Replacements in a minibinder directed at 4-aminobutyrate aminotransferase

The target is 4-aminobutyrate aminotransferase from an unclassified Methylobacterium, or possibly one domain of it.

Target sequence: MPWFLSLLLLSGVLIGSVQAKEVRRTVDGKAGQDARIGLFGSITPDCKAERTPPVRIVQPPTHGTIIVGAGQTQVPASGGSCAGSAFPVLAIFYRPAADFAGEDTTILEFDSGLPEKQVQIVDVIIQR

Starting binder sequence: MKLLYAYLWREGDKLKAAYMYRLEGKDIFIFVEPQITAKNFDDAVKELLEYLKEEYKFAGLPTEEVNPKIEKIKVGDKEVIRMKFPQ

A model of the two together, with the target as the first chain:
Amino acid sequence: MPWFLSLLLLSGVLIGSVQAKEVRRTVDGKAGQDARIGLFGSITPDCKAERTPPVRIVQPPTHGTIIVGAGQTQVPASGGSCAGSAFPVLAIFYRPAADFAGEDTTILEFDSGLPEKQVQIVDVIIQR
Amino acid sequence: MKLLYAYLWREGDKLKAAYMYRLEGKDIFIFVEPQITAKNFDDAVKELLEYLKEEYKFAGLPTEEVNPKIEKIKVGDKEVIRMKFPQ
């Protein structure tokens, strides 16, 4: 008597296009300190500042908070025709909870008026 | 300069373009909306790619690396060209 003919249900849903419109990246930080997770800006082809596109927190982190601030930065020498231009940025920081060390994740979404929203998955690794 | 995505779409009678890039492996992301003069998508793709190759020349980068995967997609009822750059 054969004991079992188990059909192995291989639910191999390979989602191989996680990056179809997403960027996934890792940011390192230190316990007790804010970690900068992104600067976001818009410039014209004539190297003039434009309004920074809105960024939304689609998934907040579990072990910290997101802080949004205003800042300014400069296009580096290797940044194409706008090298040297200063422009305003939206600065996004992760503030770990007190005494937290380990891994956290947040999902950010831009609404820049493009036909498709841009999504960033940010893994934050906080070391003691 | 590391290109991430570029888009072409129609708004009224005009073709619009935009792209996003990351500055040299840093966490700095920049959006740009260049003007497109072409009247159809095929010509606009060529115009946008030429523009981006010129930006690479200014950055001291090889223009051969402006080599996106180009897809025609539909967002709602609008036709959109999406360019995804290798990372």

All structures and outcomes described here are computed predictions, and none has been measured.

(1) Following E24D, the complex shows essentially unchanged predicted binding. Binder E24, in a loop, has no stable contact with the target, whereas the shorter aspartate hydrogen-bonds to target S78. The added bond brings no evident benefit, and the starting design remains the incumbent.

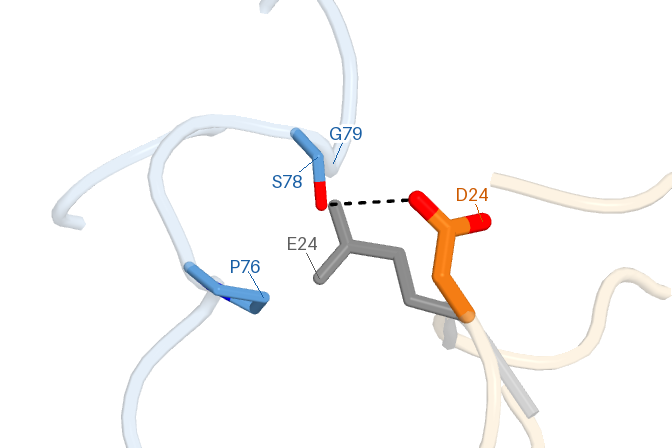
E24D beside target P76, S78 and G79, with the old side chain in gray, the new one in orange and target residues in blue. Each close-up shows one of several predicted models, with close polar atoms joined by dashes; the discussion ignores those that don't recur across predictions.

(2) The Y51G/E55R candidate is compared with the incumbent, and its predicted binding is far worse. In binder helix 1, Y51 grazes target P45 and E55 hydrogen-bonds to the backbone and side chain of target S81. The candidate cannot be placed reliably, so its contacts are unknown. Glycine may destabilize the helix, and arginine cannot accept hydrogen bonds as a carboxylate does, but the two effects are not separated. Neither replacement is kept.

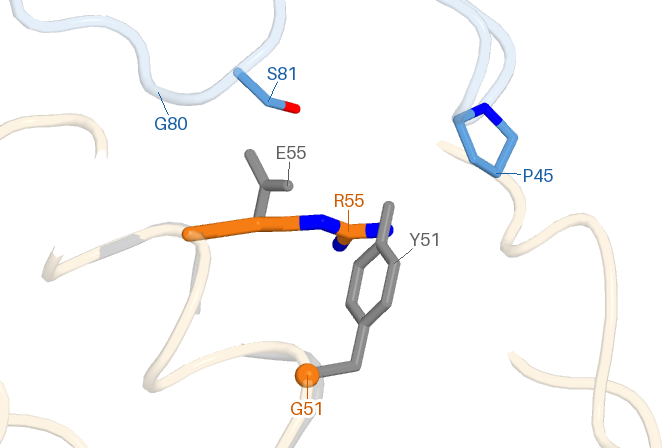
E55R and Y51G laid onto the incumbent's pose, with target P45, G80 and S81.

(3) On assessment, L23V/Y51L is predicted to outperform the incumbent. Valine preserves the binder loop's packing against target P76, while leucine in helix 1 gives up a marginal contact with target P45. The gains lie elsewhere: binder Y21 hydrogen-bonds to the backbone of target G79, binder K26 forms a backbone hydrogen bond with target R36, and binder I28 reaches target P76. The segment around the loop may therefore sit better, although neither replacement can be credited alone. Both are carried forward.

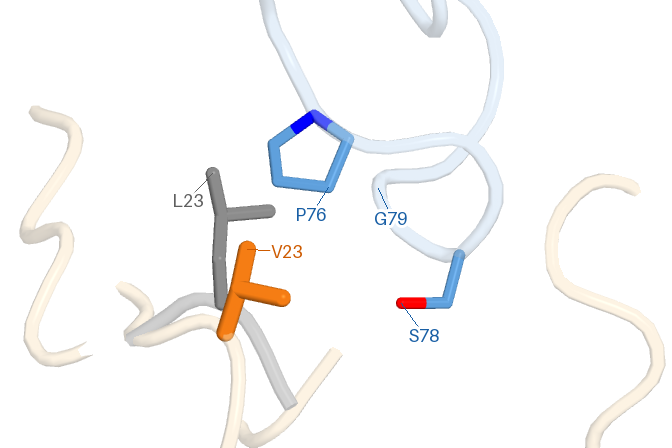
L23V with target P76, S78 and G79.

(4) The modelled affinity of I30Q/F31E sinks far below that of the incumbent. In binder strand 3, I30 lies against target I43, V75 and F87. Binder F31 pairs its backbone with target G41 and I43 and rests its ring among target S42, P53, S112, L114 and Q118. No reliable arrangement emerges for the candidate, plausibly because burying an amide and a charge against these partly nonpolar surfaces is costly. The incumbent stands.

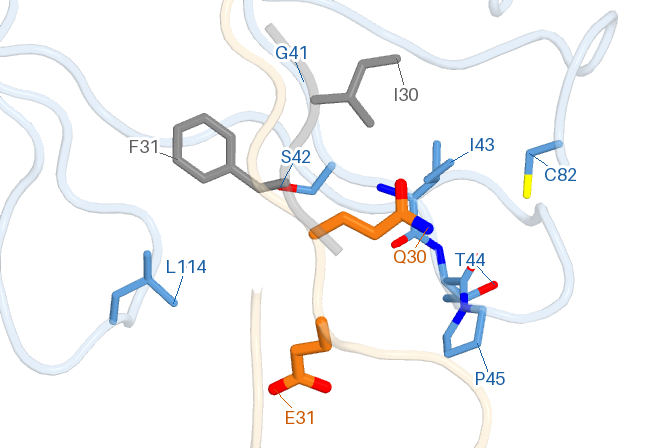
F31E and I30Q laid onto the incumbent's pose, with target G41, S42, I43 and L114.

(5) With Y21N in place, the target is predicted to be engaged about as well as by the incumbent. The tyrosine in binder strand 2 touches target G79 and hydrogen-bonds to its backbone. The shorter asparagine makes no lasting contact, and binder V32 also loses its packing with target I43. These contacts appear dispensable here, but the replacement offers no gain and is not kept.

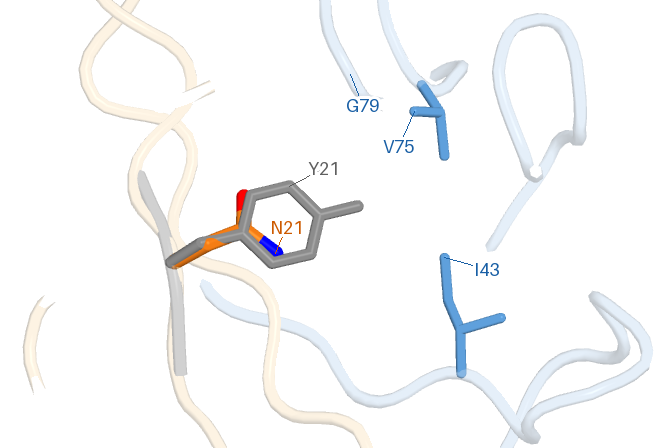
Y21N with target I43, V75 and G79.

(6) The E33K candidate is predicted to bind more tightly than the incumbent. In the loop after binder strand 3, glutamate only brushes target I43, P45 and S112, whereas lysine hydrogen-bonds to the backbone of target S112. Binder K84 gains contact with target A20, and binder I73 eases away from target E116. An amine may suit the nearby backbone carbonyls better than a carboxylate does, though the new bond need not be the cause of the gain. E33K is carried forward.

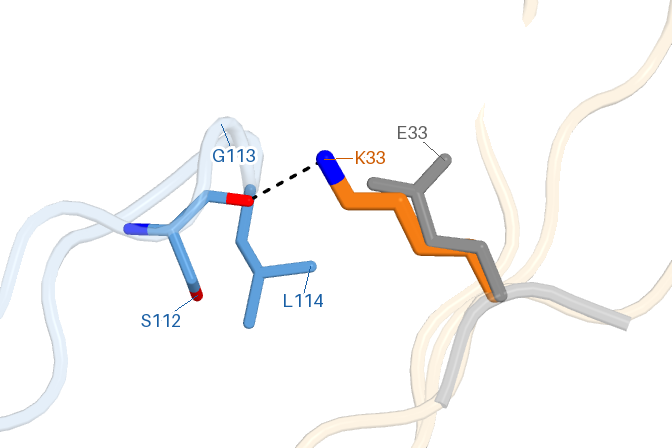
E33K with target S112, G113 and L114.

(7) Following L4E/F31M, computed binding is about the same. Position 4, in binder strand 1, skims target V23 with either side chain. Binder M31 retains the backbone pairing and the packing with target S42 and L114, but loses target P53, S112 and Q118. Binder Y5 trades hydrogen bonds to target A20 and K21 for one to target Q118, and binder D27 gains a salt bridge with target R36. A flexible hydrophobic side chain seems an adequate substitute for the ring in this setting. The incumbent is retained.

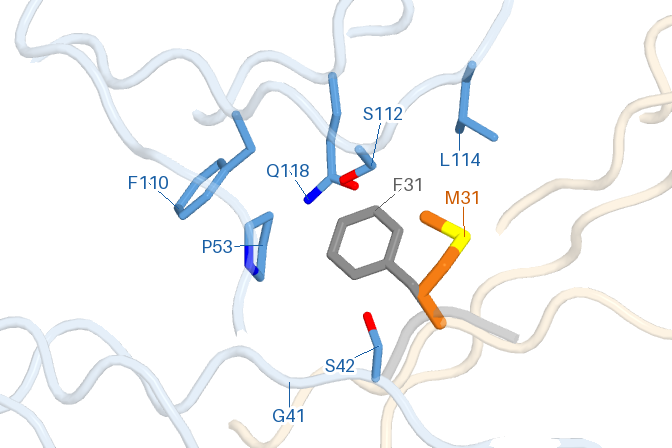
F31M with target S42, P53, S112, L114 and Q118.

(8) Y7W/K26Y/F29Y/I73H is compared with the incumbent, and its predicted binding is judged equivalent. Binder W7, in strand 1, keeps target L114 and E116 but loses target P115, while binder Y26 preserves the loop's contacts with target R36 and P76. In strand 3, binder Y29 keeps its backbone pairing, adds a hydrogen bond to target R25 and loses target Q120. Binder H73, in strand 4, sheds a faint contact with target E116. The largely conserved contacts may explain the tie, and nothing is adopted.

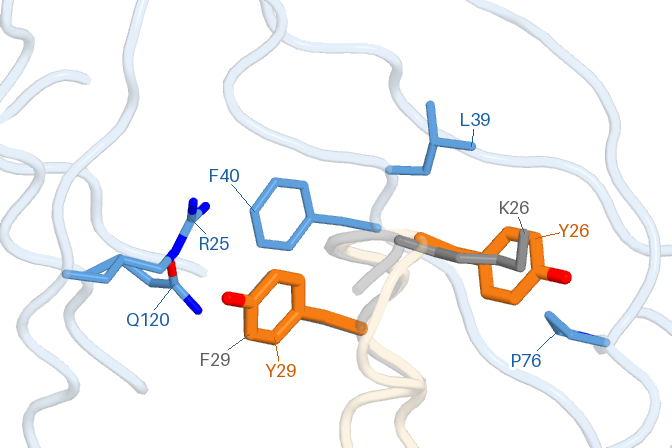
F29Y and K26Y with target R25, L39, F40, P76 and Q120.

(9) On assessment, Y7R/F29Y/F31E/I73V is predicted to underperform the incumbent. The pose shifts, so that binder Y29 pairs with target G41 and I43, the former partners of binder F31, and binder E31 is left at the fringe of target I43 and P45. This suggests that the site takes an aromatic ring in preference to a carboxylate, even at the price of a slipped strand. Binder R7 forms a salt bridge with target E116, binder V73 stays peripheral, and binder M1 loses target S78 and G79. The candidate is discarded.

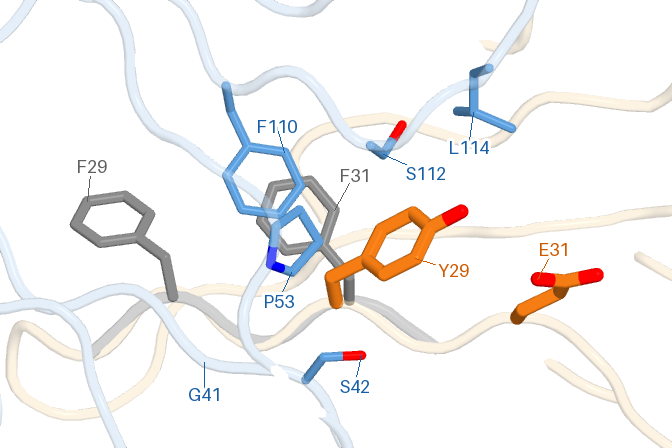
F29Y and F31E, with the old binder laid onto the new pose, beside target G41, S42, F110, S112 and L114.

(10) The predicted affinity of Y5V/F58Y stays roughly level with that of the incumbent. Binder Y5, in strand 1, hydrogen-bonds to the backbone of target A20, K21 and E22, whereas valine only grazes target Q118. In binder helix 1, either ring at position 58 covers target G80 and S81, and binder I73 regains target E116. The bonds of binder Y5 seem to matter less than the structure suggests. The incumbent is unchanged.

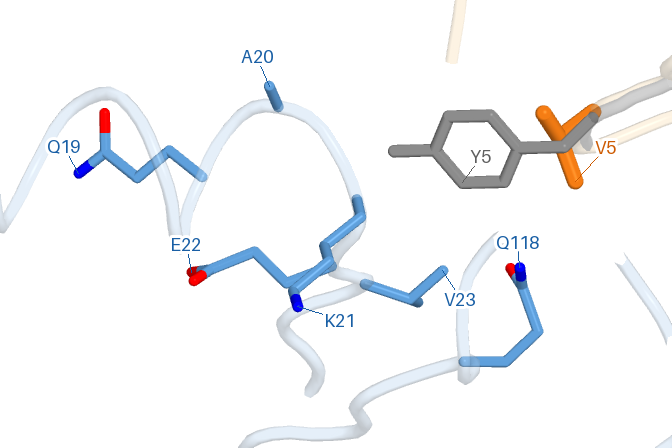
Y5V with target A20, K21, E22 and Q118.

(11) With V32I in place, modelled binding matches that of the incumbent. The valine in binder strand 3 contacts target I43 and P45. Isoleucine keeps only the former, and binder F31 loses target L114. Both side chains are nonpolar and β-branched, which may explain the tolerance. Valine is retained.

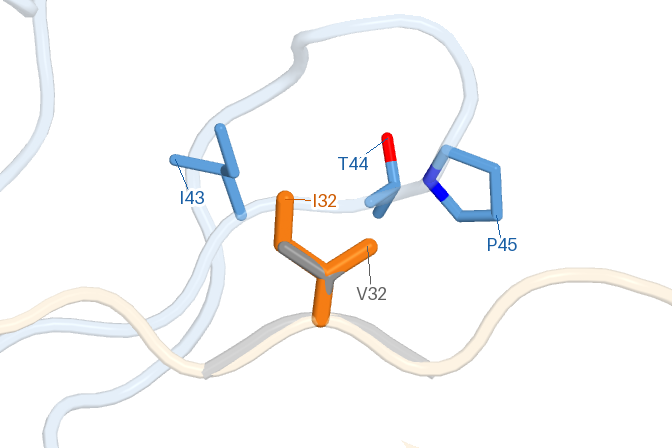
V32I with target I43, T44 and P45.

(12) The Y5F/I28K candidate is expected to bind less tightly than the incumbent. Lacking the hydroxyl, binder F5 loses the hydrogen bonds and touches only target Q118. In strand 3, binder K28 keeps target L39 but exchanges packing with target P76 for hydrogen bonds to target T73 and the backbone of target Q74. Binder Y7 and Y21 also lose packing with target P115 and G79, respectively. Because position 5 tolerates valine in candidate 10, I28K is the likelier cause, though it is not isolated. Both replacements are dropped.

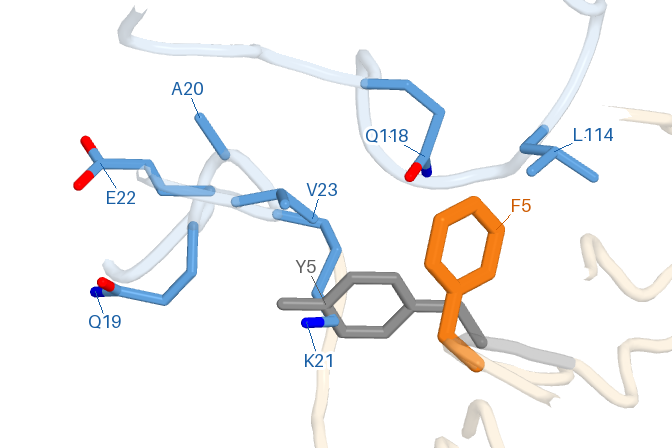
Y5F with target A20, K21, E22 and Q118.

(13) Following I28L/E55M/I73V/V75I, the complex shows impaired predicted binding. Binder L28 keeps target L39 but leaves target P76 for target T73 and F87, and binder M55 forfeits the hydrogen bonds to target S81. In strand 4, binder V73 has no stable contact, while binder I75 touches target E116 as well as P115. Binder M1 and Y21 lose their bonds to target S78 and G79. A looser hold on the target's P76–S81 loop is a plausible combined cause. None of these replacements is kept.

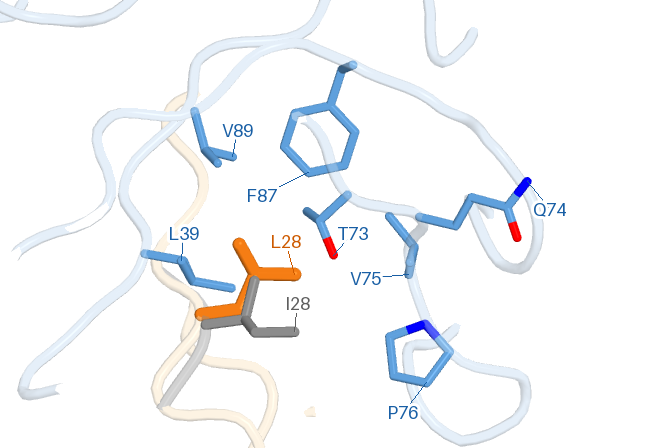
I28L with target L39, T73, P76 and F87.

(14) Set against the incumbent, Y5T/E54K is judged equivalent in computed binding. Threonine retains packing with target K21 but none of the tyrosine's hydrogen bonds, and position 54 of binder helix 1 makes no persistent contact in either form. Binder position 5 again appears permissive, and the incumbent stays.

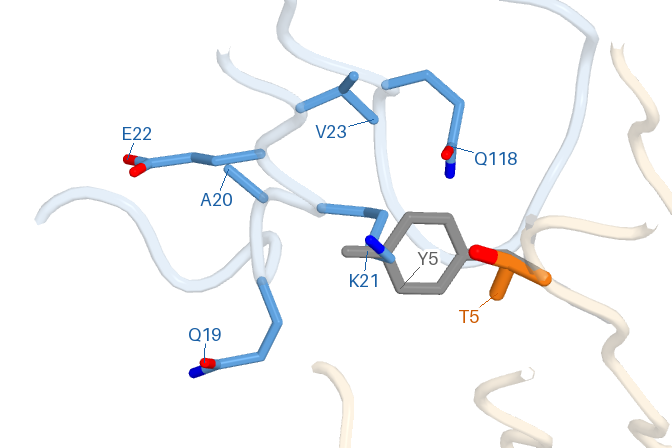
Y5T with target A20, K21, E22 and Q118.

(15) On assessment, V32N/K33Q/F58K/V80I is predicted to underperform the incumbent. Binder N32 only skims target I43 and P45, a nonpolar patch that probably suits valine better, and binder Q33 lacks the bond to target S112. Binder K58 keeps its packing and adds a hydrogen bond to target S81, while binder I80, in strand 5, stays on target P115. Binder Y21 also loses target G79. The decline cannot be assigned to one replacement, and all are set aside.

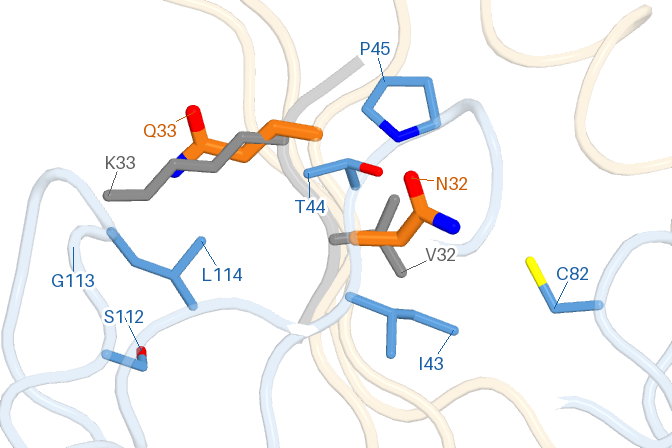
K33Q and V32N with target I43, P45, S112 and G113.

(16) The modelled affinity of A18G/K26H/F58Y/L61A rises above that of the incumbent. In binder strand 2, glycine loses most of alanine's contact with target L114. Binder H26 keeps target P76 but not the bond to target R36, binder Y58 still covers target G80 and S81, and binder loop position 61 remains without a stable contact. Binder V23 extends onto target S78 and G79, yet binder K33 loses its bond to target S112, and target R25 loses its salt bridge with binder D27 and lies near the like-charged binder R22. These mixed changes do not explain the gain. All four replacements are carried forward.

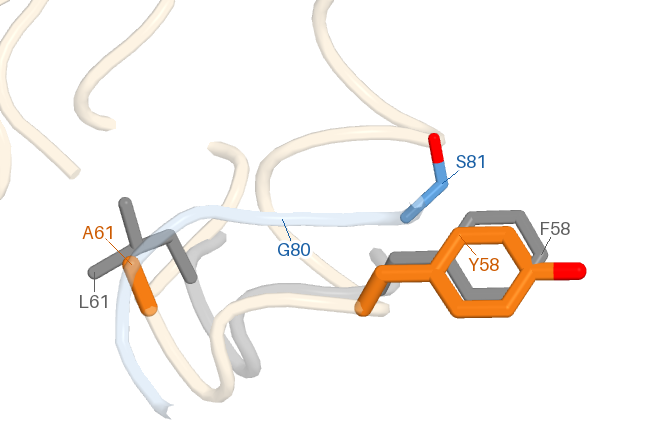
F58Y and L61A with target G80 and S81.

(17) With F31L/A59G in place, the target is predicted to be engaged less well than by the incumbent. Binder L31 preserves the backbone pairing and gains target L114, but loses target P53, F110 and Q118. Position 59, in binder helix 1, is marginal to the interface before and after. Binder K33 recovers its bond to target S112, while binder D27 loses a salt bridge with target R36. Since methionine is tolerated in candidate 7, loss of the ring is an incomplete explanation; branched leucine may fit less well, or glycine may loosen the helix. Neither is adopted.

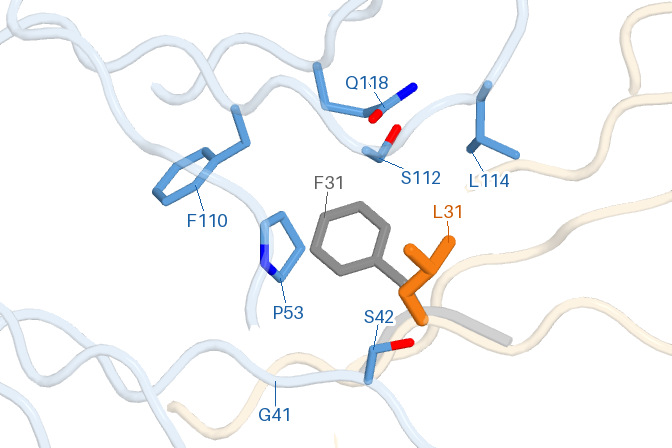
F31L with target S42, P53, F110, L114 and Q118.

(18) The V80K candidate is predicted to bind about as tightly as the incumbent. Lysine in binder strand 5 rests against target P115 as valine does, presumably through its methylene groups, while binder R82 loses packing with target E116. The incumbent is retained.

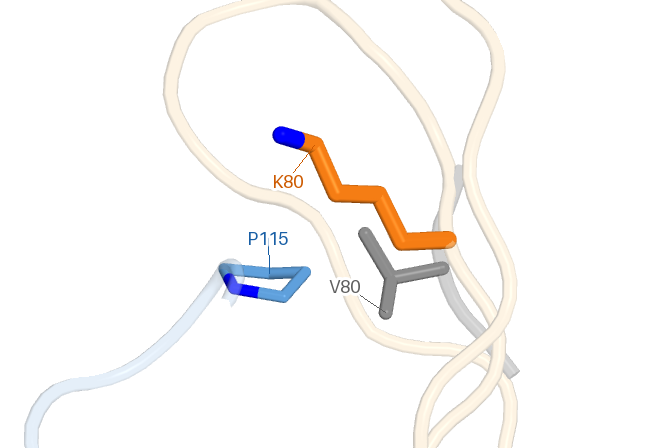
V80K with target P115.

The best design overall is candidate 16, which carries A18G, L23V, K26H, E33K, Y51L, F58Y and L61A. It is predicted to bind far better than the starting design, and its interface is modelled with confidence.

Final binder sequence: MKLLYAYLWREGDKLKAGYMYRVEGHDIFIFVKPQITAKNFDDAVKELLELLKEEYKYAGAPTEEVNPKIEKIKVGDKEVIRMKFPQ

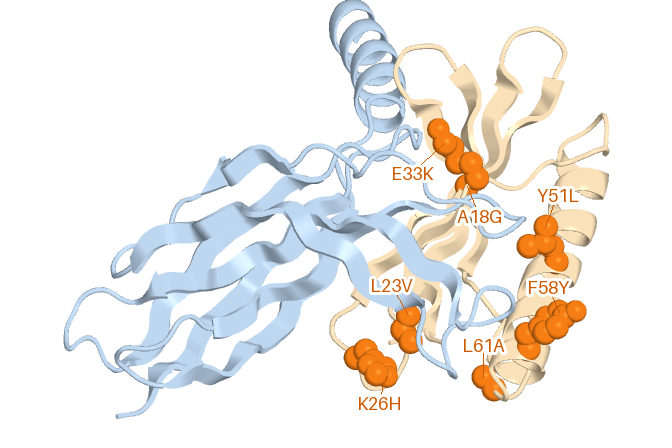
The final complex, with the target in pale blue, the binder in pale orange and side chains that differ from the start as orange spheres.

The predictions favor a binder that pairs the backbone of residues 27, 29 and 31 with target L39, G41 and I43, and lines strand 3 with hydrophobic side chains. On one face, binder F29 meets target F40 and binder F31 sits by target P53 and F110, with tyrosine at 29 and methionine at 31 each tolerated in one combination. On the other, β-branched binder I28, I30 and V32 cover target L39, I43, P45, V75, P76 and F87.

The favored designs also hold the target's P76–S81 loop with a small hydrophobic residue at binder position 23, a hydrogen-bond acceptor at 55 and an aromatic ring at 58. Aromatic binder residues 7 and 9 cover target L114 and P115, and binder R82 pairs with target E116. Lysine is preferred to glutamate at binder position 33, the only gain traced to a single replacement, whereas positions 5, 21, 24 and 80 appear more permissive. The predictions disfavor polar or charged residues at binder positions 28 and 30–32, leucine at 28 or 31, loss of binder E55 and glycine in helix 1, although each of these cautions rests on replacements made in combination.